A binder for this site on a DUF1508 domain-containing protein from Conexibacter faces a mixed chemical problem. It must displace water from the polar backbone of an exposed β-strand while accommodating aromatic rings, small hydrophobic groups and positively charged arginines.

Target sequence: MEEELPTFSYVIEPLPPSQLGRRWRWQLYRGERLLAAGWHYGQRQALGALRTATSRALHELAGIVALRPERATTEGRFAAGLTVQLTCGELRCILAPRLEPTAAAARSA

Starting minibinder: GSANTSTIEIRTPEGVFTASVPPNISRADAREIYEEFREFAPNASPRQVRRLRRFFEEQMRRQ

A model of the two together, with the target as the first chain:
């Protein structure tokens, strides 16, 4: 019962608007290791890519090949800033916002 | 719809870089993605860099 799920952390943020709309970037980490990143015109597309990248990382951690990583689901709504449990097949993990901002963030003390 | 965006995934030593763009992406936006890619994956091979550049060239030629 007290089994701890692996945890990944993420950053997702908007970029300045362009003529074609607001762009979004994201990064996926495990600890301090950057595993994946992306750039997309839509937040929904960025969140989807982040979910897929997390599923791939989860499969790699378990030592198996991800056949359909895009089919990962989350428990509840997945939106920027939320911590979610991600499930893909029998694998599960926690995906949480990275709360350790850079030195430029407002919380540098 | 979703049929009007294109996606590229580039596997590099640092990890996987993904981008999704509409068919008429501007040169400024393409440059921004390229710079984000360079920051993410400084050890990308010349072939991987060329794949990203070709991807943008194809998108900018679409109508």
């Amino acid at each position: 019962m007290e089994e701890e799920l692996p945890t990944f952390s993420y950053v997702i943020e908007p970029l300045p608007p362009s003529q074609l709309g607001r762009r979004w970037r994201w990064q996926l980490y495990r600890g301090e290791r950057l595993l994946a990143a992306g750039w997309h015109y839509g937040q929904r597309q960025a969140l989807g890519a982040l979910r897929t990248a997390t599923s791939r990382a989860l499969h790699e951690l378990a030592g198996i090949v991800a056949l359909r990583p895009e089919r990962a689901t989350t428990e509840g709504r997945f939106a920027a800033g939320l911590t979610v449990q991600l499930t893909c097949g029998e694998l599960r993990c926690i995906l949480a916002p990275r709360l350790e901002p850079t030195a430029a963030a407002a919380r540098s003390a | 719809g979703s049929a009007n965006t294109s996606t590229i995934e580039i596997r590099t030593p640092e990890g996987v870089f993904t981008a999704s763009v509409p068919p008429n992406i501007s040169r400024a936006d393409a440059r921004e993605i390229y710079e984000e890619f360079r920051e993410f994956a400084p050890n990308a091979s010349p072939r991987q860099v060329r794949r990203l550049r070709r991807f943008f060239e194809e998108q900018m030629r679409r109508q």

All structures and outcomes here come from computation, with nothing measured by experiment. Each candidate changes the binder and is compared with the current lead, initially the starting design.

## Position 20

Problem: Binder S20, in the second strand, forms backbone hydrogen bonds with target W39, and both hydrogen-bonds to and rests against target H40. What does S20→P do?

Solution: The candidate ranks worse and is dropped. It cannot be placed reliably on the target, probably because proline lacks the backbone NH used in strand pairing.

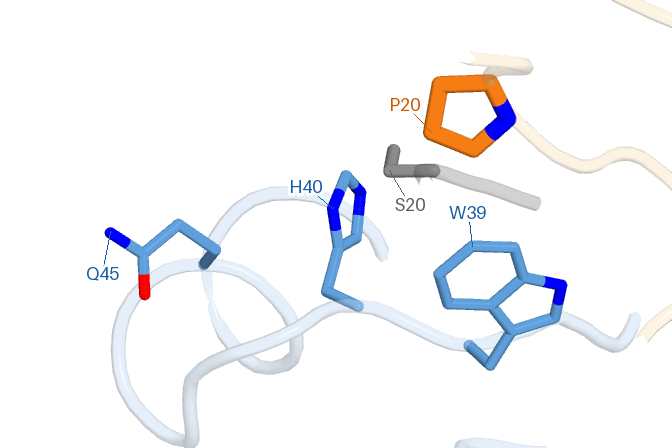
S20→P near target W39 and H40, with the old side chain gray, the new one orange and target residues blue. Only one of the repeated predictions is pictured each time, with dashes for its possible hydrogen bonds; the text follows the consensus of the predictions, so the two can differ.

## Position 18

Problem: On the same strand, T18 pairs with the backbone of target A37 and W39 and lies against target H40. How does T18→V fare?

Solution: The modelled interface improves, making this the current lead. Valine keeps those contacts and adds target W26. Replacing a hydroxyl with a methyl likely suits these aromatic surroundings while preserving the branched shape that strands favor.

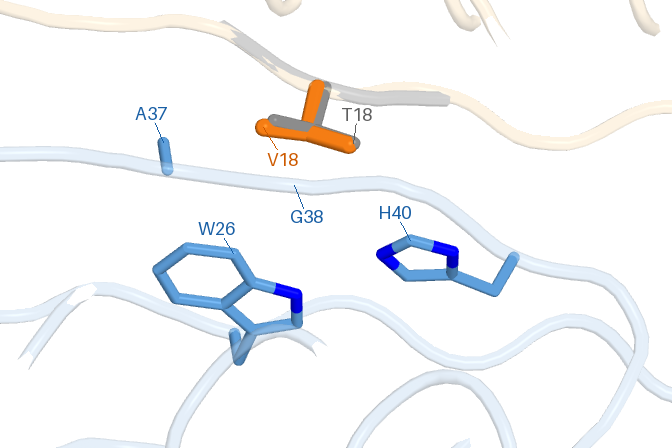
T18→V with target W26, A37 and H40.

## Positions 24 and 40

Problem: Loop residue N24 grazes target L20, while F40, in the first helix, rests on target L34, A36 and A37. What follows from N24→G with F40→Q?

Solution: The candidate ranks far better and becomes the current lead. G24 remains peripheral, while Q40 hydrogen-bonds to target Q27. Binder F17 gains packing on target L34 and W39, and binder V21 on target Y41, though binder D29 stops packing on W39. A smaller, polar residue at 40 may let the strand settle closer, but neither change is tested alone.

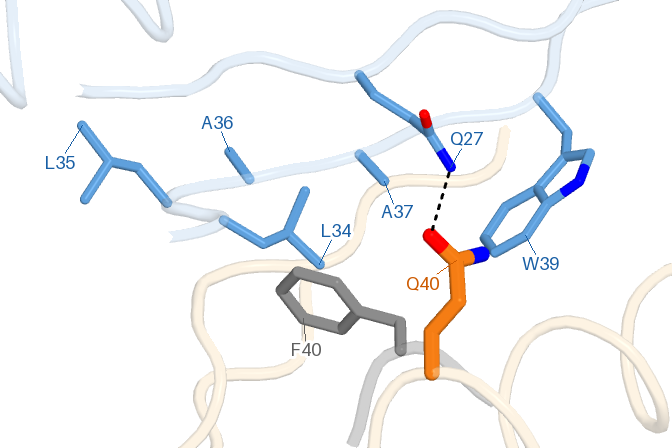
F40→Q with target Q27, L34, A36 and A37.

## Positions 14 and 22

Problem: In the binder's loops, E14 brushes target L34 and L35, and P22 sits against target L20 and Y41. What happens with E14→W and P22→F?

Solution: The pair underperforms badly in silico and is discarded. No dependable binding arrangement emerges. Either large ring might crowd the interface, and losing proline could loosen its loop.

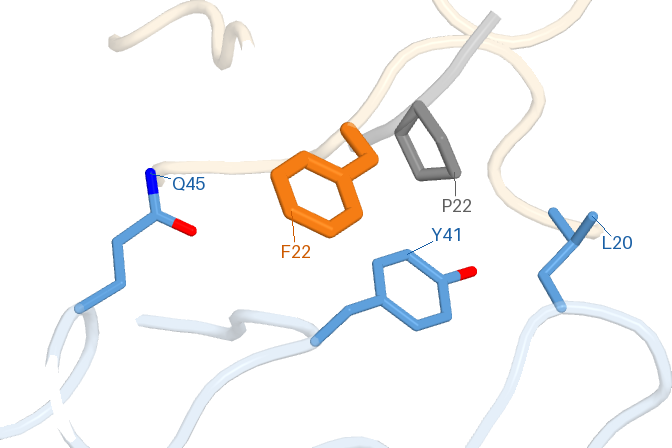
P22→F beside target L20 and Y41.

## Position 18 again

Problem: Binder V18 pairs with the backbone of target A37 and W39. What is the effect of V18→L?

Solution: This is expected to be a much weaker binder, so valine stays. Leucine keeps the pairing and touches target W26, so the contacts alone do not explain the drop. Its longer shape and lower strand preference may be responsible.

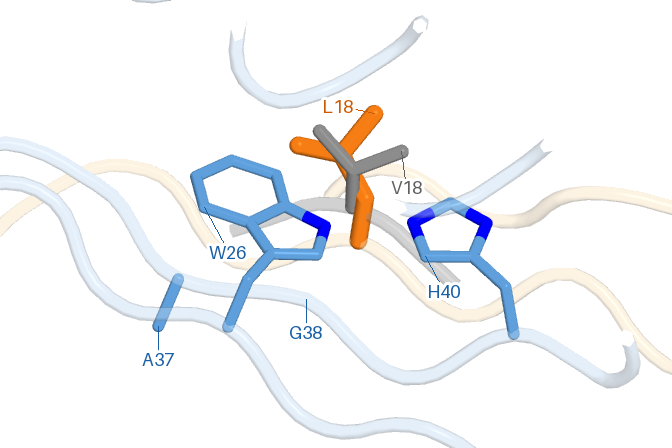
V18→L with target W26, A37 and H40.

## Positions 17 and 37

Problem: Strand residue F17 lies across target L34, A37 and W39, while helix residue F37 only skims W39. How do F17→V and F37→M compare?

Solution: The candidate ranks far worse and is set aside, with no trustworthy placement. Valine probably covers too little of the hydrophobic patch, although M37 could also disturb the binder's own packing.

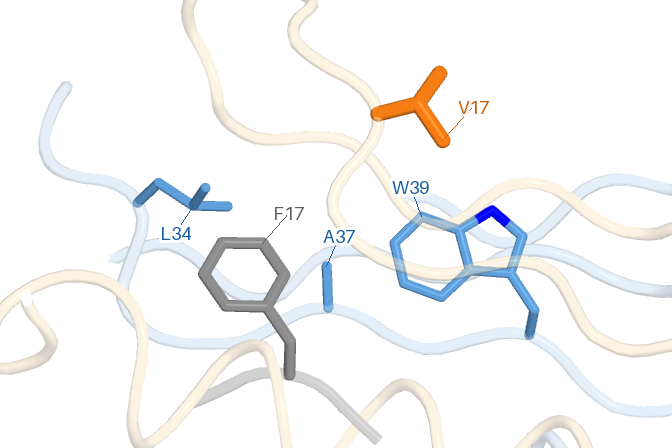
F17→V, overlaid on the current lead's pose, with target L34, A37 and W39.

## Position 33

Problem: I33, in the first helix, leans on target W39. What does I33→M do?

Solution: The ranking is essentially unchanged, and I33 stays. Methionine keeps W39 and reaches target R23, while binder Q40 loses its hydrogen bond to target Q27. Either hydrophobic side chain seems adequate here.

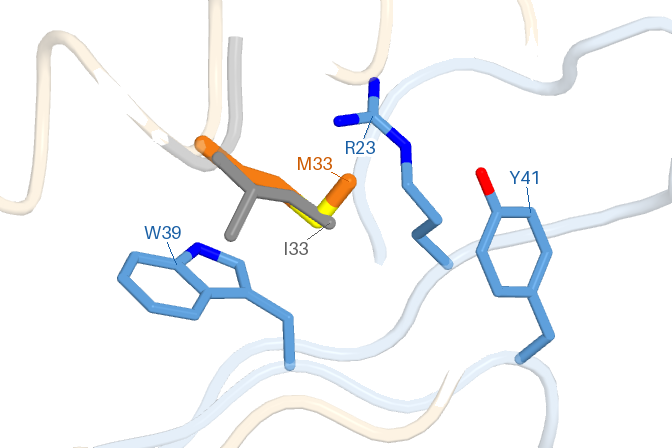
I33→M near target R23 and W39.

## Positions 18 and 40

Problem: Binder V18 pairs with target A37 and W39, and binder Q40 hydrogen-bonds to target Q27. What comes of V18→T with Q40→F?

Solution: The modelled interface deteriorates sharply, and the current lead stands. T18 keeps the pairing and touches target H40, while F40 returns to target L34, A36 and A37. Binder F17 loses L34, binder I25 loses target Y41, and binder D29 stops packing on target R23. Since G24 is still present, glycine alone seems insufficient for the earlier gain.

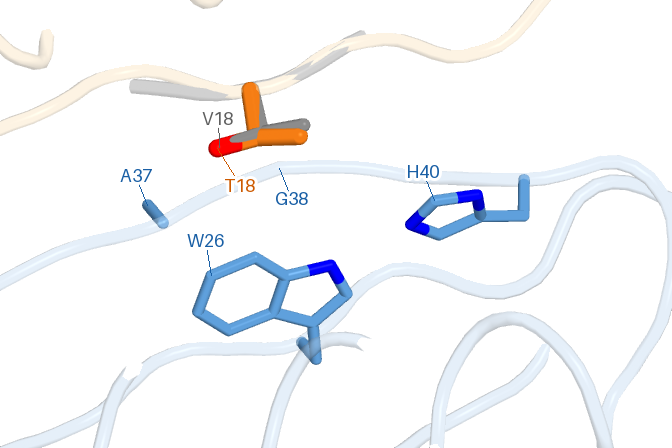
V18→T with target W26, A37 and H40.

## Positions 2 and 14

Problem: S2, near the binder's N-terminus, has no lasting target contact, and loop residue E14 grazes target L34 and L35. How do S2→L and E14→D fare?

Solution: This candidate outperforms the current lead in silico and replaces it. L2 packs against target Y41, D14 just brushes L34, and binder Q40 gains packing on L34. Covering the tyrosine ring with leucine is a plausible benefit, though the changes are not separated.

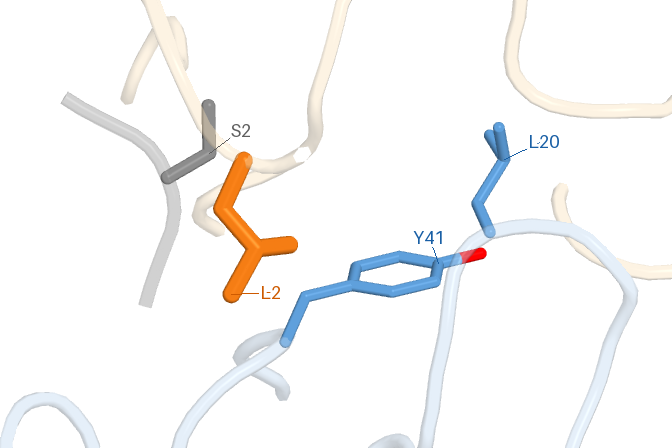
S2→L near target L20 and Y41.

## Position 25

Problem: Binder loop residue I25 also rests on target Y41. What follows from I25→Y?

Solution: A much weaker binder is expected, so I25 remains. Tyrosine leaves Y41 and merely skims target L20. Binder E32 and Q40 gain some packing, but binder F17 loses target L34 and W39, and binder V21 loses Y41. The larger ring probably shifts the binder across the site.

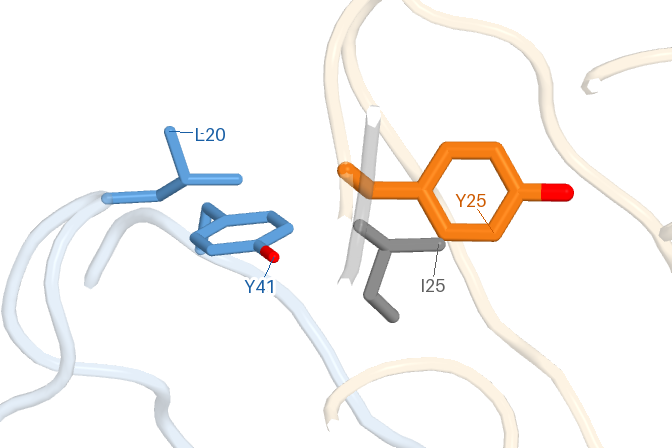
I25→Y beside target L20 and Y41.

## Position 19

Problem: A19, in the second strand, makes only glancing contact with target W39. What does A19→V do?

Solution: The candidate ranks about level and is not adopted. Valine does pack against W39, but this may add little where binder F17 and I33 already cover the ring.

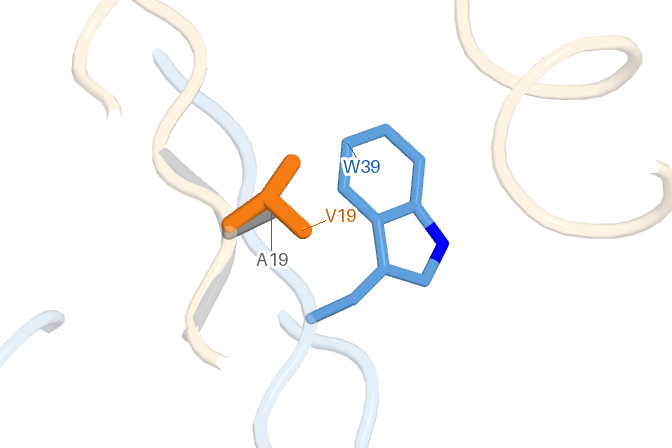
A19→V next to target W39.

## Positions 30 and 50

Problem: Neither A30, in the first helix, nor R50, in the second, has a steady target contact. What happens with A30→V and R50→E?

Solution: The pair ranks far worse and is dropped. Neither new residue engages the target, yet binder V21 and I25 lose target Y41, and binder R11 moves away from target R56. An indirect effect on the binder's fold is plausible.

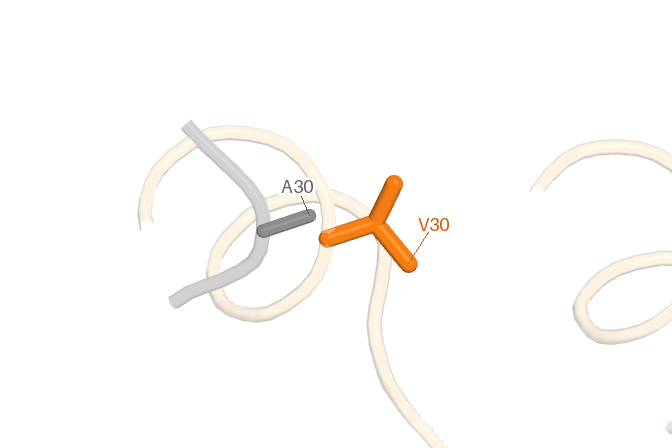
A30→V, with no target residue near enough to draw.

## Position 18 in a new setting

Problem: Binder V18 still pairs with target A37 and W39. How does V18→L fare with L2 and D14 present?

Solution: It again underperforms heavily in silico, and valine is kept. This time the binder's placement is uncertain, consistent with leucine fitting this strand position poorly.

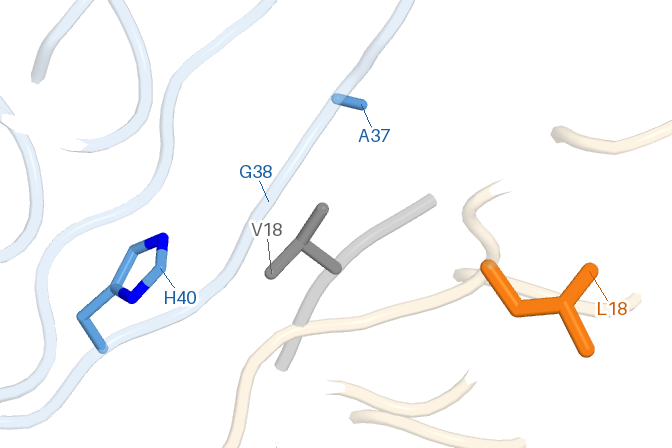
V18→L, overlaid on the current lead's pose, with target A37, G38 and H40.

## Position 11

Problem: R11, in the first strand, sits close to target R56, another positive charge. What is the effect of R11→F?

Solution: The candidate ranks far worse and is discarded, yielding no reliable complex. Although the change removes an apparent repulsion, arginine may support the binder's fold, or the ring may suit this polar spot poorly.

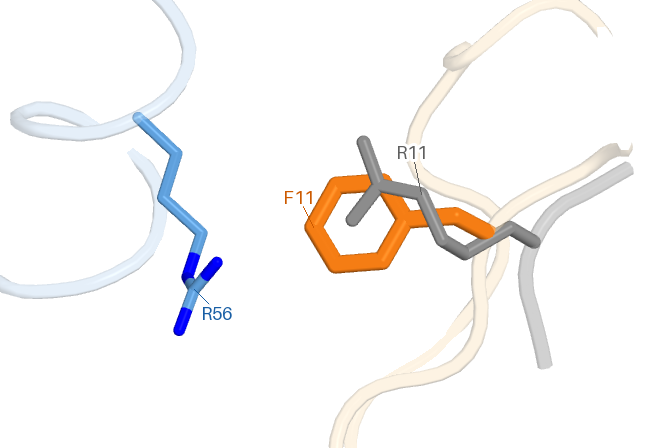
R11→F near target R56.

## Positions 14 and 37

Problem: Binder D14 only brushes target L34, and binder F37 only brushes target W39. What comes of D14→V with F37→I?

Solution: The modelled interface deteriorates greatly, so neither is kept. V14 grazes target R33 and L34, and I37 has no lasting target contact. Binder I25 loses target Y41, and binder Q40 loses its bond to target Q27. Aspartate may stabilize the turn, or phenylalanine may brace the core.

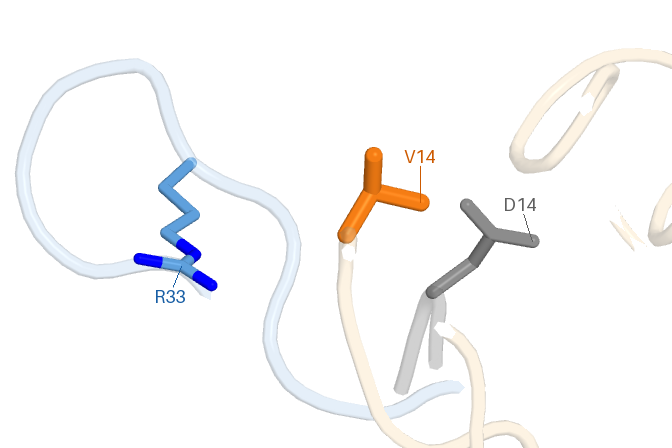
D14→V near target R33.

## Positions 5 and 46

Problem: Loop residue T5 and second-helix residue P46 make no steady target contact. How do T5→L and P46→E compare?

Solution: The candidate ranks worse, leaving the current lead in place. Neither replacement engages the target, and binder Q40 loses its packing on target L34. The contacts offer little further explanation.

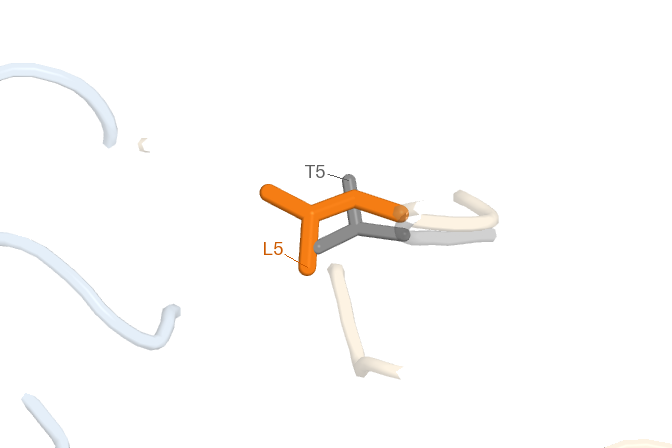
T5→L, with no target residue within drawing range.

## Positions 20 and 32

Problem: Binder S20 hydrogen-bonds to target W39 and H40, and helix residue E32 forms a salt bridge with target R23. What do S20→L and E32→K do?

Solution: The result is expected to be a far weaker binder and is dropped. No convincing pose is found. Leucine lacks serine's hydroxyl, and lysine would face a like charge, so either could contribute.

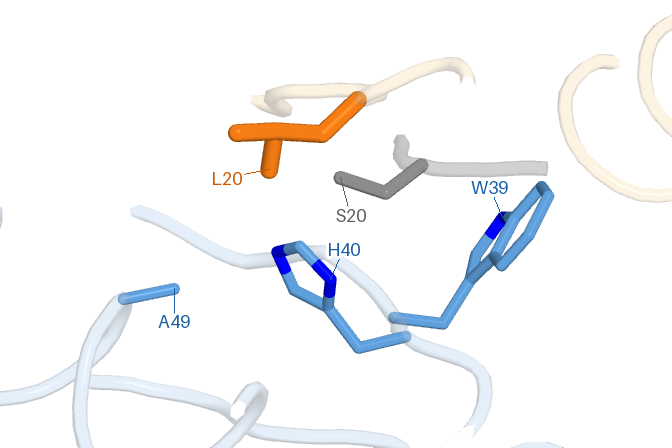
S20→L with target W39, H40 and A49.

## The overall best design

The best design carries S2→L, E14→D, T18→V, N24→G and F40→Q. It ranks far better than the start, and its interface is predicted with confidence.

Final sequence: GLANTSTIEIRTPDGVFVASVPPGISRADAREIYEEFREQAPNASPRQVRRLRRFFEEQMRRQ

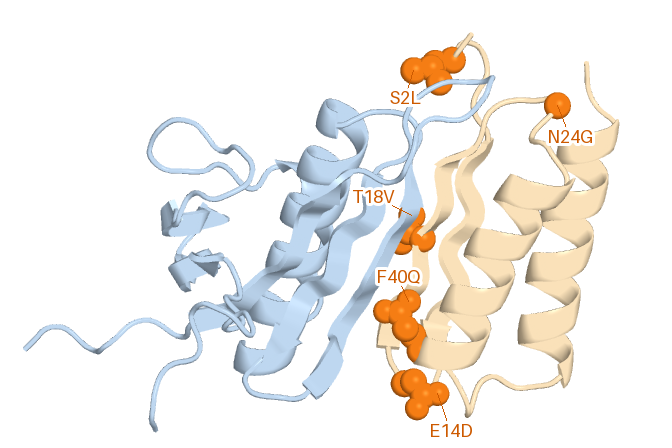
The final complex, with the target pale blue, the binder pale orange and side chains differing from the start as orange spheres.

## What this target wants

The predictions favor a binder strand whose V16, V18 and S20 pair with the backbone of target L35, A37 and W39. Position 18 does best with compact, branched, nonpolar valine, and position 20 with serine, which also bonds to target H40.

Around this strand, the favored design places aromatic F17 over target L34, A37 and W39, a hydrophobic residue at 33 against W39, and L2, V21, P22 and I25 around target Y41. Polar Q40 meets target Q27. Acidic side chains answer the target's arginines: E9 meets R56, D29 and E32 meet R23, and E36 meets R25.

The predictions argue against leucine at binder position 18, proline at 20, tyrosine at 25 and phenylalanine at 11. Paired changes also suggest caution about shrinking F17, replacing F37 or reversing the charge at 32. Extra contact does not reliably improve the modelled interface, and residues away from the target can still matter.